# A helical minibinder against a HEPN AbiJ-N-terminal domain-containing protein

The surface covered by this binder, on a HEPN AbiJ-N-terminal domain-containing protein, was built mostly from helices. It offered a hydrophobic patch of leucine and aromatic side chains, a neighbouring group of tyrosine and serine hydroxyls, and acidic clusters at the rim.

Target sequence: MKFSQRLGKASSVKQLQIDSIDDDLKNGLWNAITIFIINNHIEANNLGHYNQFDDLCKNMWHNFYKLPIDTIPHYDSLKTKFIRDSFFQGDWLNVYEHIEFLANIRFIDSNRFMEFCNVIFEREFSGYRFIDGLISPITNESEIEEIEMSIQNSGHFTSLKGVNIHLKSALEKLSDRKSPDYRNSIKESISAIESVAKVISENEKDSLGSALDKIKGKIKLHSALERGFKQLYGYTSDSDGIRHALMENPNCDFEDAKYMLVSSSAFINYLIVKAGKAGITFI

Starting design, a minibinder of 69 residues: MRFSDDDRRVIREFKSLLNRFSSGDDEPAFEAALSFLRRAIKDGGGNDEGRRVAIRLLIMLFRFLRKLS

A model of the two together, with the target as the first chain:
């Protein structure tokens, strides 16, 4: 809390920033770019990796700015000035697009860049976070943790690659700031659950119910748990199932897509743990 | 966290029911917790606050279940 806020001379509450960006947030994100990207080329040169900043700039001009590469300034200070001017000149979308693009270029420390940005987002009340390399409008820490855990867990095993692809696609589709696709995000979340069930049951035709039955055969489950899971996720064409009801809704919104992704992620995280305890090996 | 007082009460009661199951193998308490979750899911179909409550209860449930032996 700033001194002026302790004296009651300034508001202690900052509004959540959606579709906007104030100077504190923008400056904080530029500092992340400075620390993790601009200054990184100086260290690379000292280690004999000349032209790393040139290669970054060629990538940015060609893929992000879509400008002729021969317009890249000769001096590093002028390259930096161009990027800085472009970053500060645009709207709030321009800022988020810059940092998302930079986070996905090959860097030594992209994870620390994204972690630093998430600290700035929380401090300045941004309505967005980095999740799995994407800027997403999900800000709740528990929700983010479940999504990232499910992507990490499913990415760890080759047999779960289909699950991982569906989860990443679900996140990408709800996170697109220009053209979000909430209906297909929901379909991908459901496909992720169905994919993990097929892996656990070792049968392409098996459903989630069959996967739970297989786990139950190896680890004692309370009947209340089994009934609860089957009721919560709906077994096939049950009209009372959450999965079925959301999939049939033509007017899906962001909260629907987030609900399905987070609940699917939490369930997949549970299934992976319990399958392992039941002696089911993922390859 | 922008939960109303009513929503905080639901969340606390849900946690209490899960703890009763954990400490005493109280199956009626767990079934009551699942009933709270099912109602939250139904109500969440109608509004954003209900969805946030439902998501919170789902996370709590699956974290609890991952910890069970």
């Amino acid at each position: 809390m700033k001194f002026s806020q302790r004296l009651g001379k300034a508001s202690s509450v900052k509004q959540l920033q959606i579709d906007s960006i104030d100077d504190d947030l923008k400056n904080g994100l530029w500092n992340a770019i400075t620390i993790f990207i601009i200054n990184n080329h100086i260290e690379a040169n000292n280690l004999g990796h000349y032209n790393q900043f040139d290669d970054l700039c060629k990538n940015m001009w060609h893929n992000f700015y879509k400008l002729p590469i021969d317009t890249i300034p000769h001096y590093d200070s002028l390259k930096t000035k161009f990027i800085r001017d472009s970053f500060f000149q645009g709207d709030w979308l321009n800022v988020y697009e810059h940092i998302e693009f930079l986070a996905n270029i090959r860097f030594i420390d992209s994870n620390r860049f994204m972690e630093f940005c998430n600290v700035i987002f929380e401090r300045e009340f941004s309505g967005y976070r980095f999740i799995d390399g994407l800027i997403s409008p999900i800000t709740n820490e528990s929700e983010i943790e479940e999504i990232e855990m499910s992507i990490q867990n499913s990415g760890h095993f080759t047999s779960l690659k289909g699950v991982n692809i569906h989860l990443k696609s679900a996140l990408e589709k709800l996170s697109d700031r220009k053209s979000p696709d909430y209906r297909n995000s929901i379909k991908e979340s459901i496909s992720a659950i169905e994919s993990v069930a097929k892996v656990i049951s070792e049968n392409e035709k098996d459903s989630l119910g069959s996967a739970l039955d297989k786990i139950k055969g190896k680890i004692k489950l309370h009947s209340a748990l089994e009934r609860g899971f089957k009721q919560l996720y709906g077994y096939t064409s049950d009209s009372d199932g959450i999965r079925h009801a959301l999939m049939e809704n033509p007017n899906c919104d962001f909260e629907d897509a987030k609900y399905m992704l987070v609940s699917s992620s939490a369930f997949i995280n549970y299934l992976i743990v319990k399958a392992g305890k039941a002696g089911i090996t993922f390859i | 966290m922008r939960f109303s007082d009513d929503d905080r009460r639901v969340i606390r009661e849900f946690k209490s029911l899960l703890n009763r199951f954990s400490s005493g193998d109280d199956e009626p308490a767990f079934e009551a917790a699942l009933s709270f979750l099912r109602r939250a899911i139904k109500d969440g179909g109608g509004n954003d606050e209900g969805r946030r409550v439902a998501i919170r209860l789902l996370i709590m449930l699956f974290r609890f279940l991952r910890k069970l032996s």

All structures and effects on binding described here were computed, and none was measured.

The binder's third helix supplied most of the starting interface. Its F62 sat among target F229, A266, F267 and Y270, flanked by binder L58 and L65. Binder R51 paired with target D253 and D256, while R63 and R66 reached the target's E145/E146 cluster. The second helix lay alongside, covering the target from A224 to L232. Each trial added mutations to the incumbent, meaning the best design up to that point.

## The aromatic patch

Trial 1 introduced R38I/L58V/F62Y/L65H, and predicted affinity was much lower. The variant could not be placed reliably on the target, so only the old contacts offered clues. Binder R38 had hydrogen-bonded to target Q231, L58 had rested on Y259 and S263, and F62 and L65 had shared Y270. Adding a hydroxyl and an imidazole to a hydrophobic patch may have been costly, but the four mutations could not be separated.

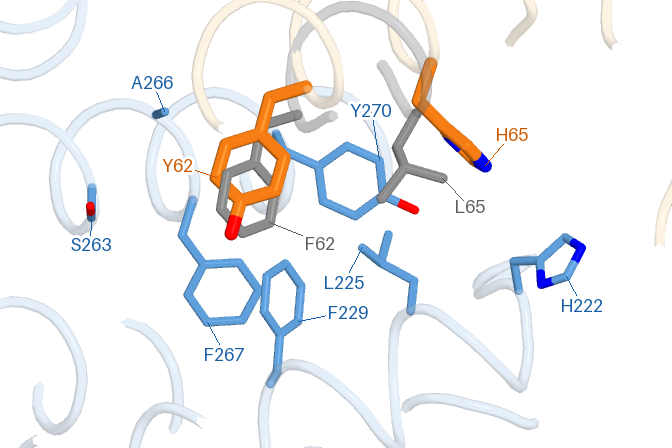
Binder F62Y and L65H near target L225, F229, F267 and Y270, with old side chains in gray, new ones in orange and target residues in blue. These views use one predicted model apiece and draw its polar contacts as dashes; a bond that most other predictions lack is treated as absent in the text.

With E27S/F62V in trial 2, computed binding went far down, again without a dependable model of the complex. Binder E27 had only grazed target H222 and S223, whereas F62 had been surrounded by the aromatic patch. The likelier cause was therefore F62V, since valine is too short to fill the space of a phenyl ring and is less comfortable in a helix.

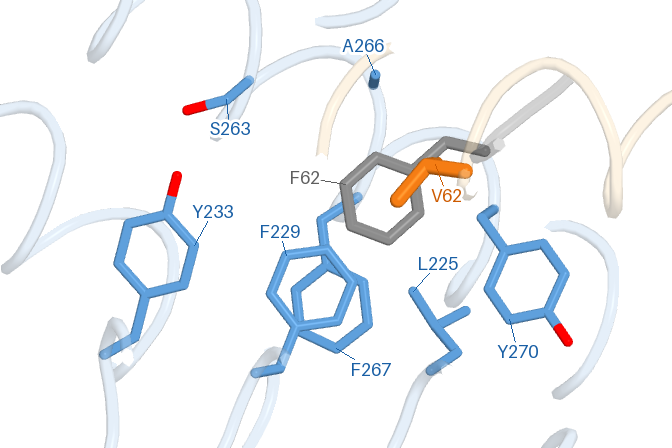
Binder F62V among target F229, A266, F267 and Y270.

## The acidic rim

In trial 3, L58N/R66P was predicted to be severely damaging, and no trustworthy binding mode emerged. Binder R66 had formed a salt bridge with target E146 and leaned on N269 and Y270. Proline has no charge and lacks the amide hydrogen that a helix uses, so it may have disturbed the backbone as well. The loss of binder L58 from target Y259 and S263 could also have contributed.

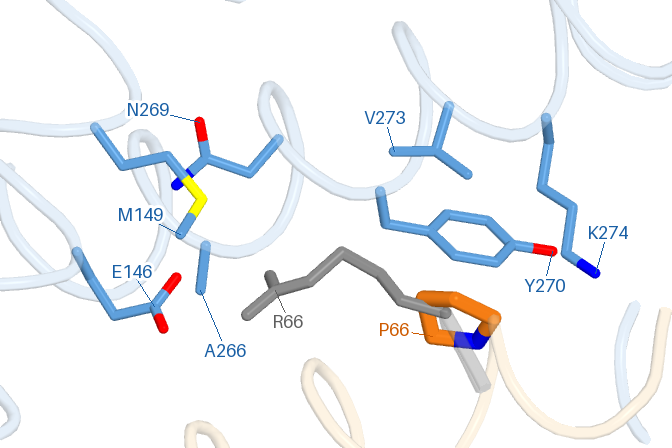
Binder R66P, overlaid on the earlier design's pose, near target E146, N269 and Y270.

The E31L/R51V variant of trial 4 was predicted to bind far more weakly. Its position on the target was uncertain, but each mutation removed a charge that had had a partner: binder E31 with target R227, and binder R51 with target D253 and D256. Hydrophobic side chains presumably could not substitute for that pairing. The starting design remained the incumbent.

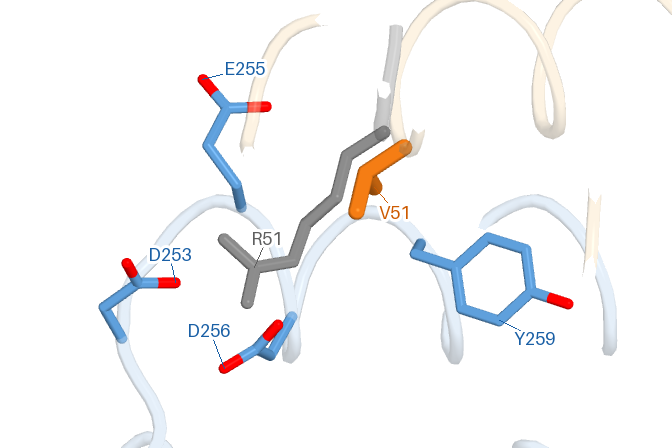
Binder R51V beside target D253, E255, D256 and Y259.

## The hydroxyl cluster

Trial 5 brought I55T/L58E, and predicted affinity was higher. Where binder L58 had simply rested against target Y259 and S263, E58 hydrogen-bonded to Y233, Y259 and S263. The smaller T55 kept contact with target E143 and V262 but gave up Y259, which binder R51 and A54 now touched. Binder R66 also gained a hydrogen bond to the backbone of target A266.

Taking a carboxylate out of water is expensive, but well-placed hydroxyl donors can repay the cost. That made E58 a plausible source of the gain, although it was never tested apart from T55. Both mutations were carried forward.

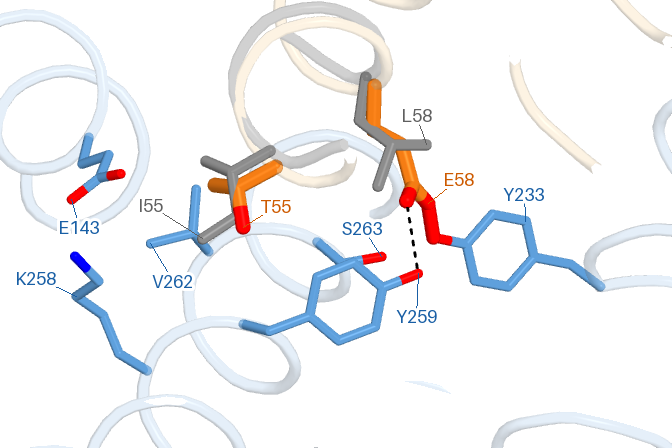
Binder L58E and I55T with target E143, Y233, Y259, V262 and S263.

## The flanks and the second helix

Trial 6 combined F21N/R38A/D48H/L65Y, and computed binding fell steeply. Binder H48 replaced a like-charge approach to target D253 with a hydrogen bond, which looked helpful in itself. However, N21 lost target H222, A38 lost the hydrogen bond to Q231, and Y65 stayed on L225 and Y270 but no longer reached F229. These scattered losses apparently outweighed any local benefit.

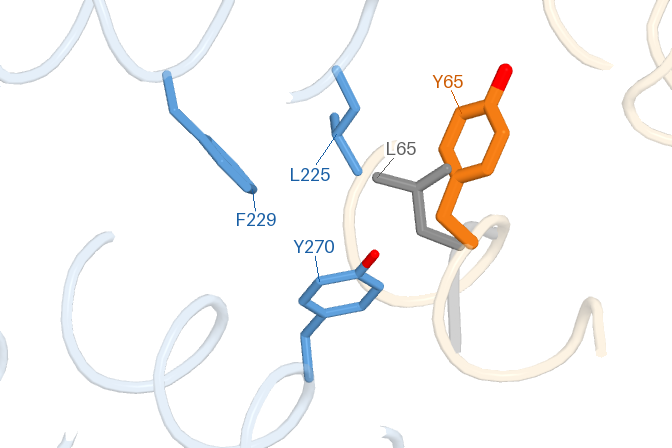
Binder L65Y next to target L225, F229 and Y270.

E27D/F30H, in trial 7, was predicted to be tolerated, with essentially no change in binding. Binder D27 added a hydrogen bond to target H222, and H30 kept L225 while exchanging A224 for H222. Binder F21, meanwhile, lost its hold on H222. This edge seemed able to trade one contact for another, and the mutations were not kept.

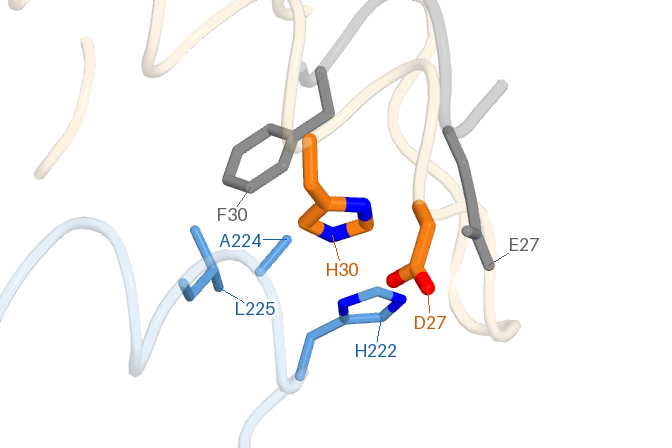
Binder E27D and F30H facing target H222, A224 and L225.

After D25S/E31P/L34M/L37I in trial 8, predicted affinity was far lower, and the binder adopted a different pose. Binder E31, L34 and L37 had met target R227, G228 and L232. Now M34 lay against target E115, F116 and V119, with P31 and I37 only brushing that surface. A proline within the second helix, at the expense of a salt bridge, may have undone the original arrangement.

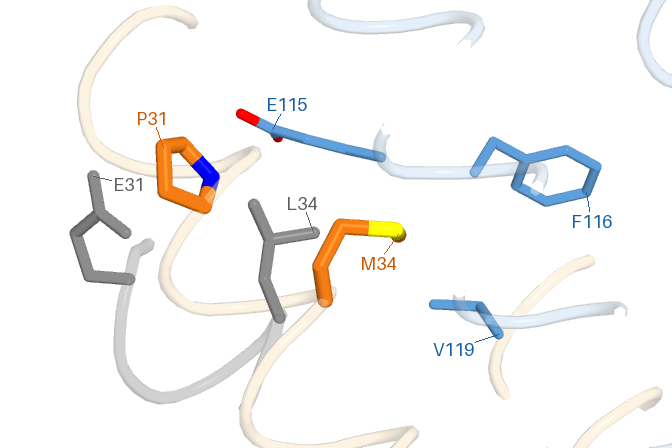
Binder L34M and E31P near target E115, F116 and V119, with the old binder overlaid on the new pose.

## The polar borders of the third helix

Trial 9 tested L37Y/R63I, which was predicted to be highly damaging and yielded no reliable complex. Binder R63 had touched target S142 and formed salt bridges with E145 and E146, a role isoleucine cannot fill. Tyrosine may also have been too bulky where binder L37 had met target L232.

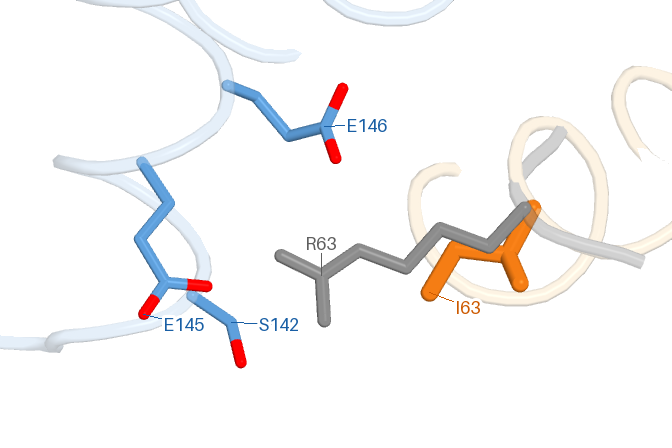
Binder R63I, superimposed on the earlier design's pose, beside target S142, E145 and E146.

In trial 10, D48V/R51S/F62M/L68V sent computed binding sharply down. Binder M62 still reached the aromatic patch, V48 still touched target E255, and V68 preserved a backbone hydrogen bond to K274. The clearest loss was at S51, which gave up arginine's salt bridge to target D256 and its contact with Y259. The bridge between binder R52 and target E255 also disappeared. Poorer charge pairing was a reasonable explanation, though flexible methionine may also have filled the patch less well than a ring.

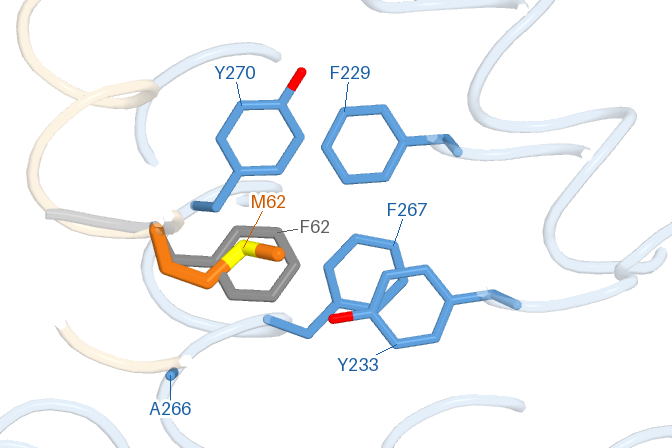
Binder F62M among target F229, Y233, A266, F267 and Y270.

The I41L/K42E/R56Q/I59V variant of trial 11 was predicted to bind more tightly. Binder R56 had had no consistent partner, whereas Q56 hydrogen-bonded to target N140 and E143. Other contacts narrowed, with V59 retaining only target E146 and L41 only Y259, while position 42 stayed off the interface. Elsewhere, binder T55 picked up target Y259 as A54 lost it, and L68 gained a backbone hydrogen bond to K277.

Glutamine's amide can both donate and accept hydrogen bonds, which may have suited this polar edge better than arginine's longer side chain, but its share of the gain was not isolated. All four mutations entered the incumbent.

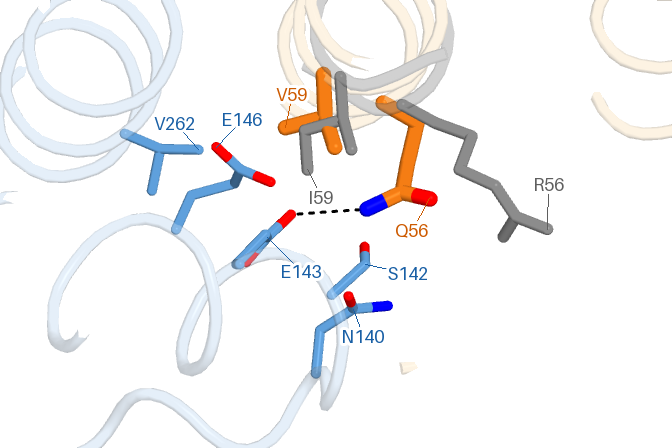
Binder I59V and R56Q with target N140, S142, E143, E146 and V262.

## The hydrophobic face and its margins

Trial 12 made F30Y/L34M/E42G/F62Y, and predicted affinity was much lower, with no convincing placement of the binder. Binder F30 had covered target A224 and L225, and L34 had sat over G228. As in trial 1, F62Y would have brought a hydroxyl into the aromatic patch, perhaps with no partner for it. Glycine at position 42 could also have loosened the second helix.

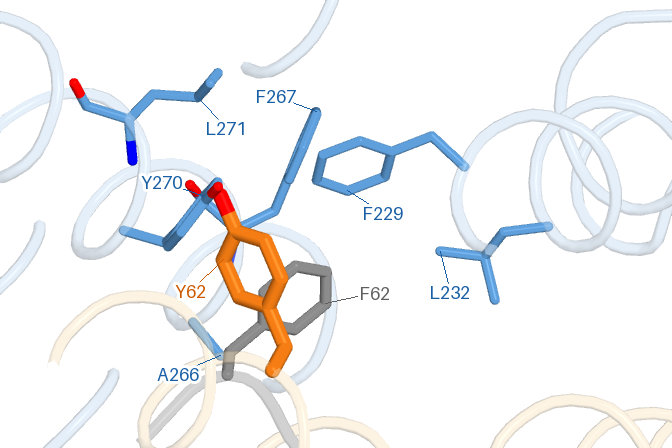
Binder F62Y, overlaid on the earlier design's pose, among target F229, A266, F267 and Y270.

With A40V/S69D in trial 13, computed binding stayed about level. Binder position 40 had no lasting target contact in either form, and the terminal D69 only skimmed target K274 and K277. Opposite charges at a presumably mobile chain end seemed to offer little, and the incumbent was unchanged.

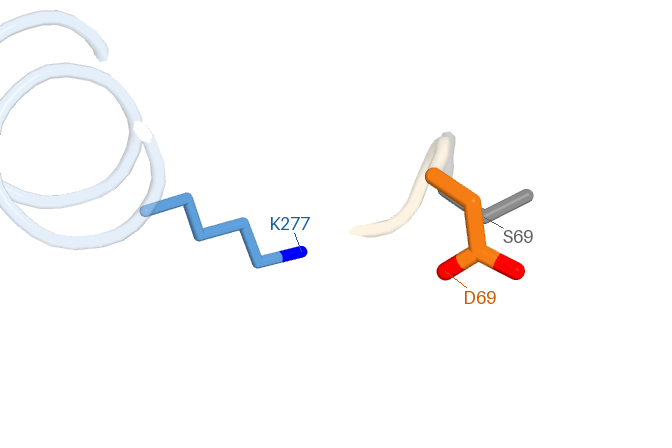
Binder S69D near target K277.

F21I/F30A/G44D/Q56N, in trial 14, was predicted to be strongly damaging. Binder A30 kept target L225 but lost A224. N56, one methylene shorter than glutamine, no longer bonded to target N140 and E143. Since positions 21 and 44 made little or no contact, the shortened side chains at 30 and 56 were the more obvious suspects.

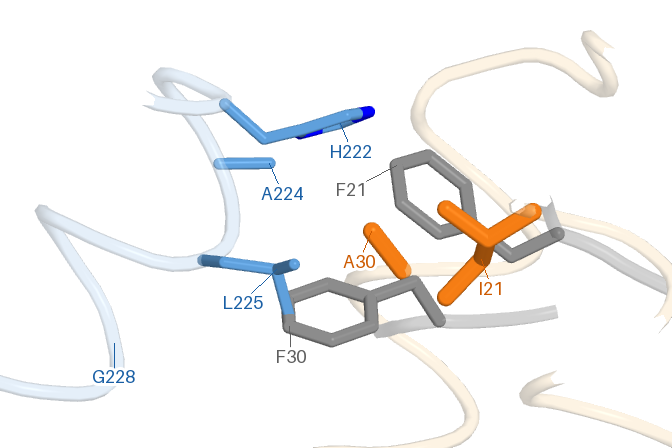
Binder F30A and F21I beside target H222, A224, L225 and G228.

Trial 15 introduced E27W/E42N/T55E/L65Y, and the variant was predicted to bind much more weakly. Its binding mode was unresolved. Binder E27 had hydrogen-bonded to target S223, T55 had touched E143, Y259 and V262, and L65 had fitted against L225 and Y270. A glutamate beside target E143 could have been repelled, and the larger aromatic residues may have crowded their sites.

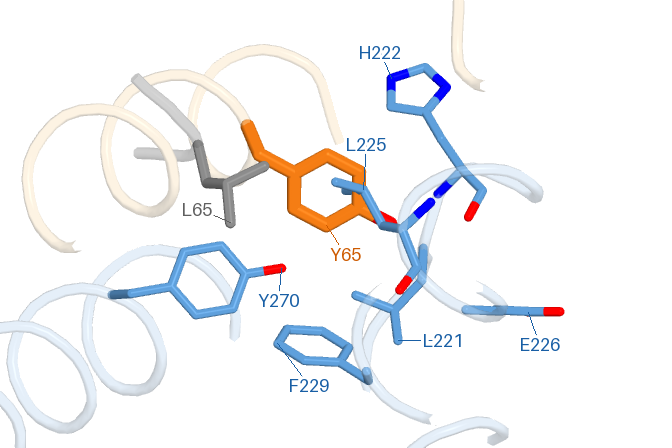
Binder L65Y, superimposed on the earlier design's pose, near target L225, F229 and Y270.

## The whole interface

The best design was the one from trial 11, carrying I41L/K42E/I55T/R56Q/L58E/I59V. Its predicted affinity was far higher than that of the start, and its interface was modelled with confidence.

Final sequence: MRFSDDDRRVIREFKSLLNRFSSGDDEPAFEAALSFLRRALEDGGGNDEGRRVATQLEVMLFRFLRKLS

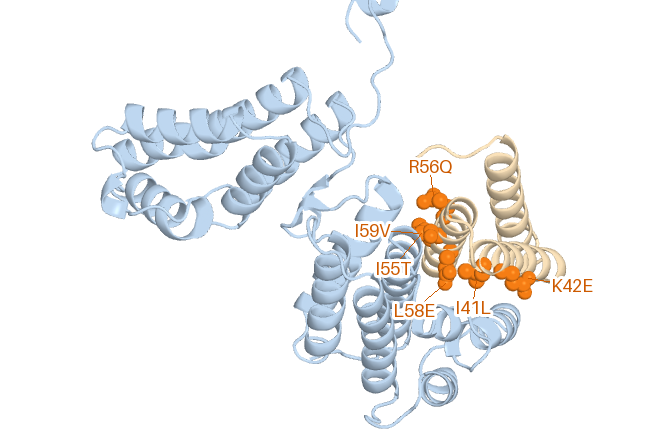
The final complex, with the target in pale blue, the binder in pale orange and side chains that differ from the start as orange spheres.

The predictions favored a third helix that matched each zone of the target. Binder F62 and L65 covered the hydrophobic patch, E58 accepted hydrogen bonds from target Y259 and S263, and Q56 reached N140 and E143, with compact side chains at binder positions 55 and 59. Arginines at 51, 52, 63 and 66 paired with the acidic rim. On the second helix, the favored pattern was a ring at 30, an acid at 31 facing target R227, and leucines at 34, 37 and 41.

The predictions disfavored variants that replaced binder F62, put a polar ring at 65, removed the rim arginines, shortened Q56 or placed proline in a helix. Because every trial changed several residues, each of these preferences remained an inference from combinations.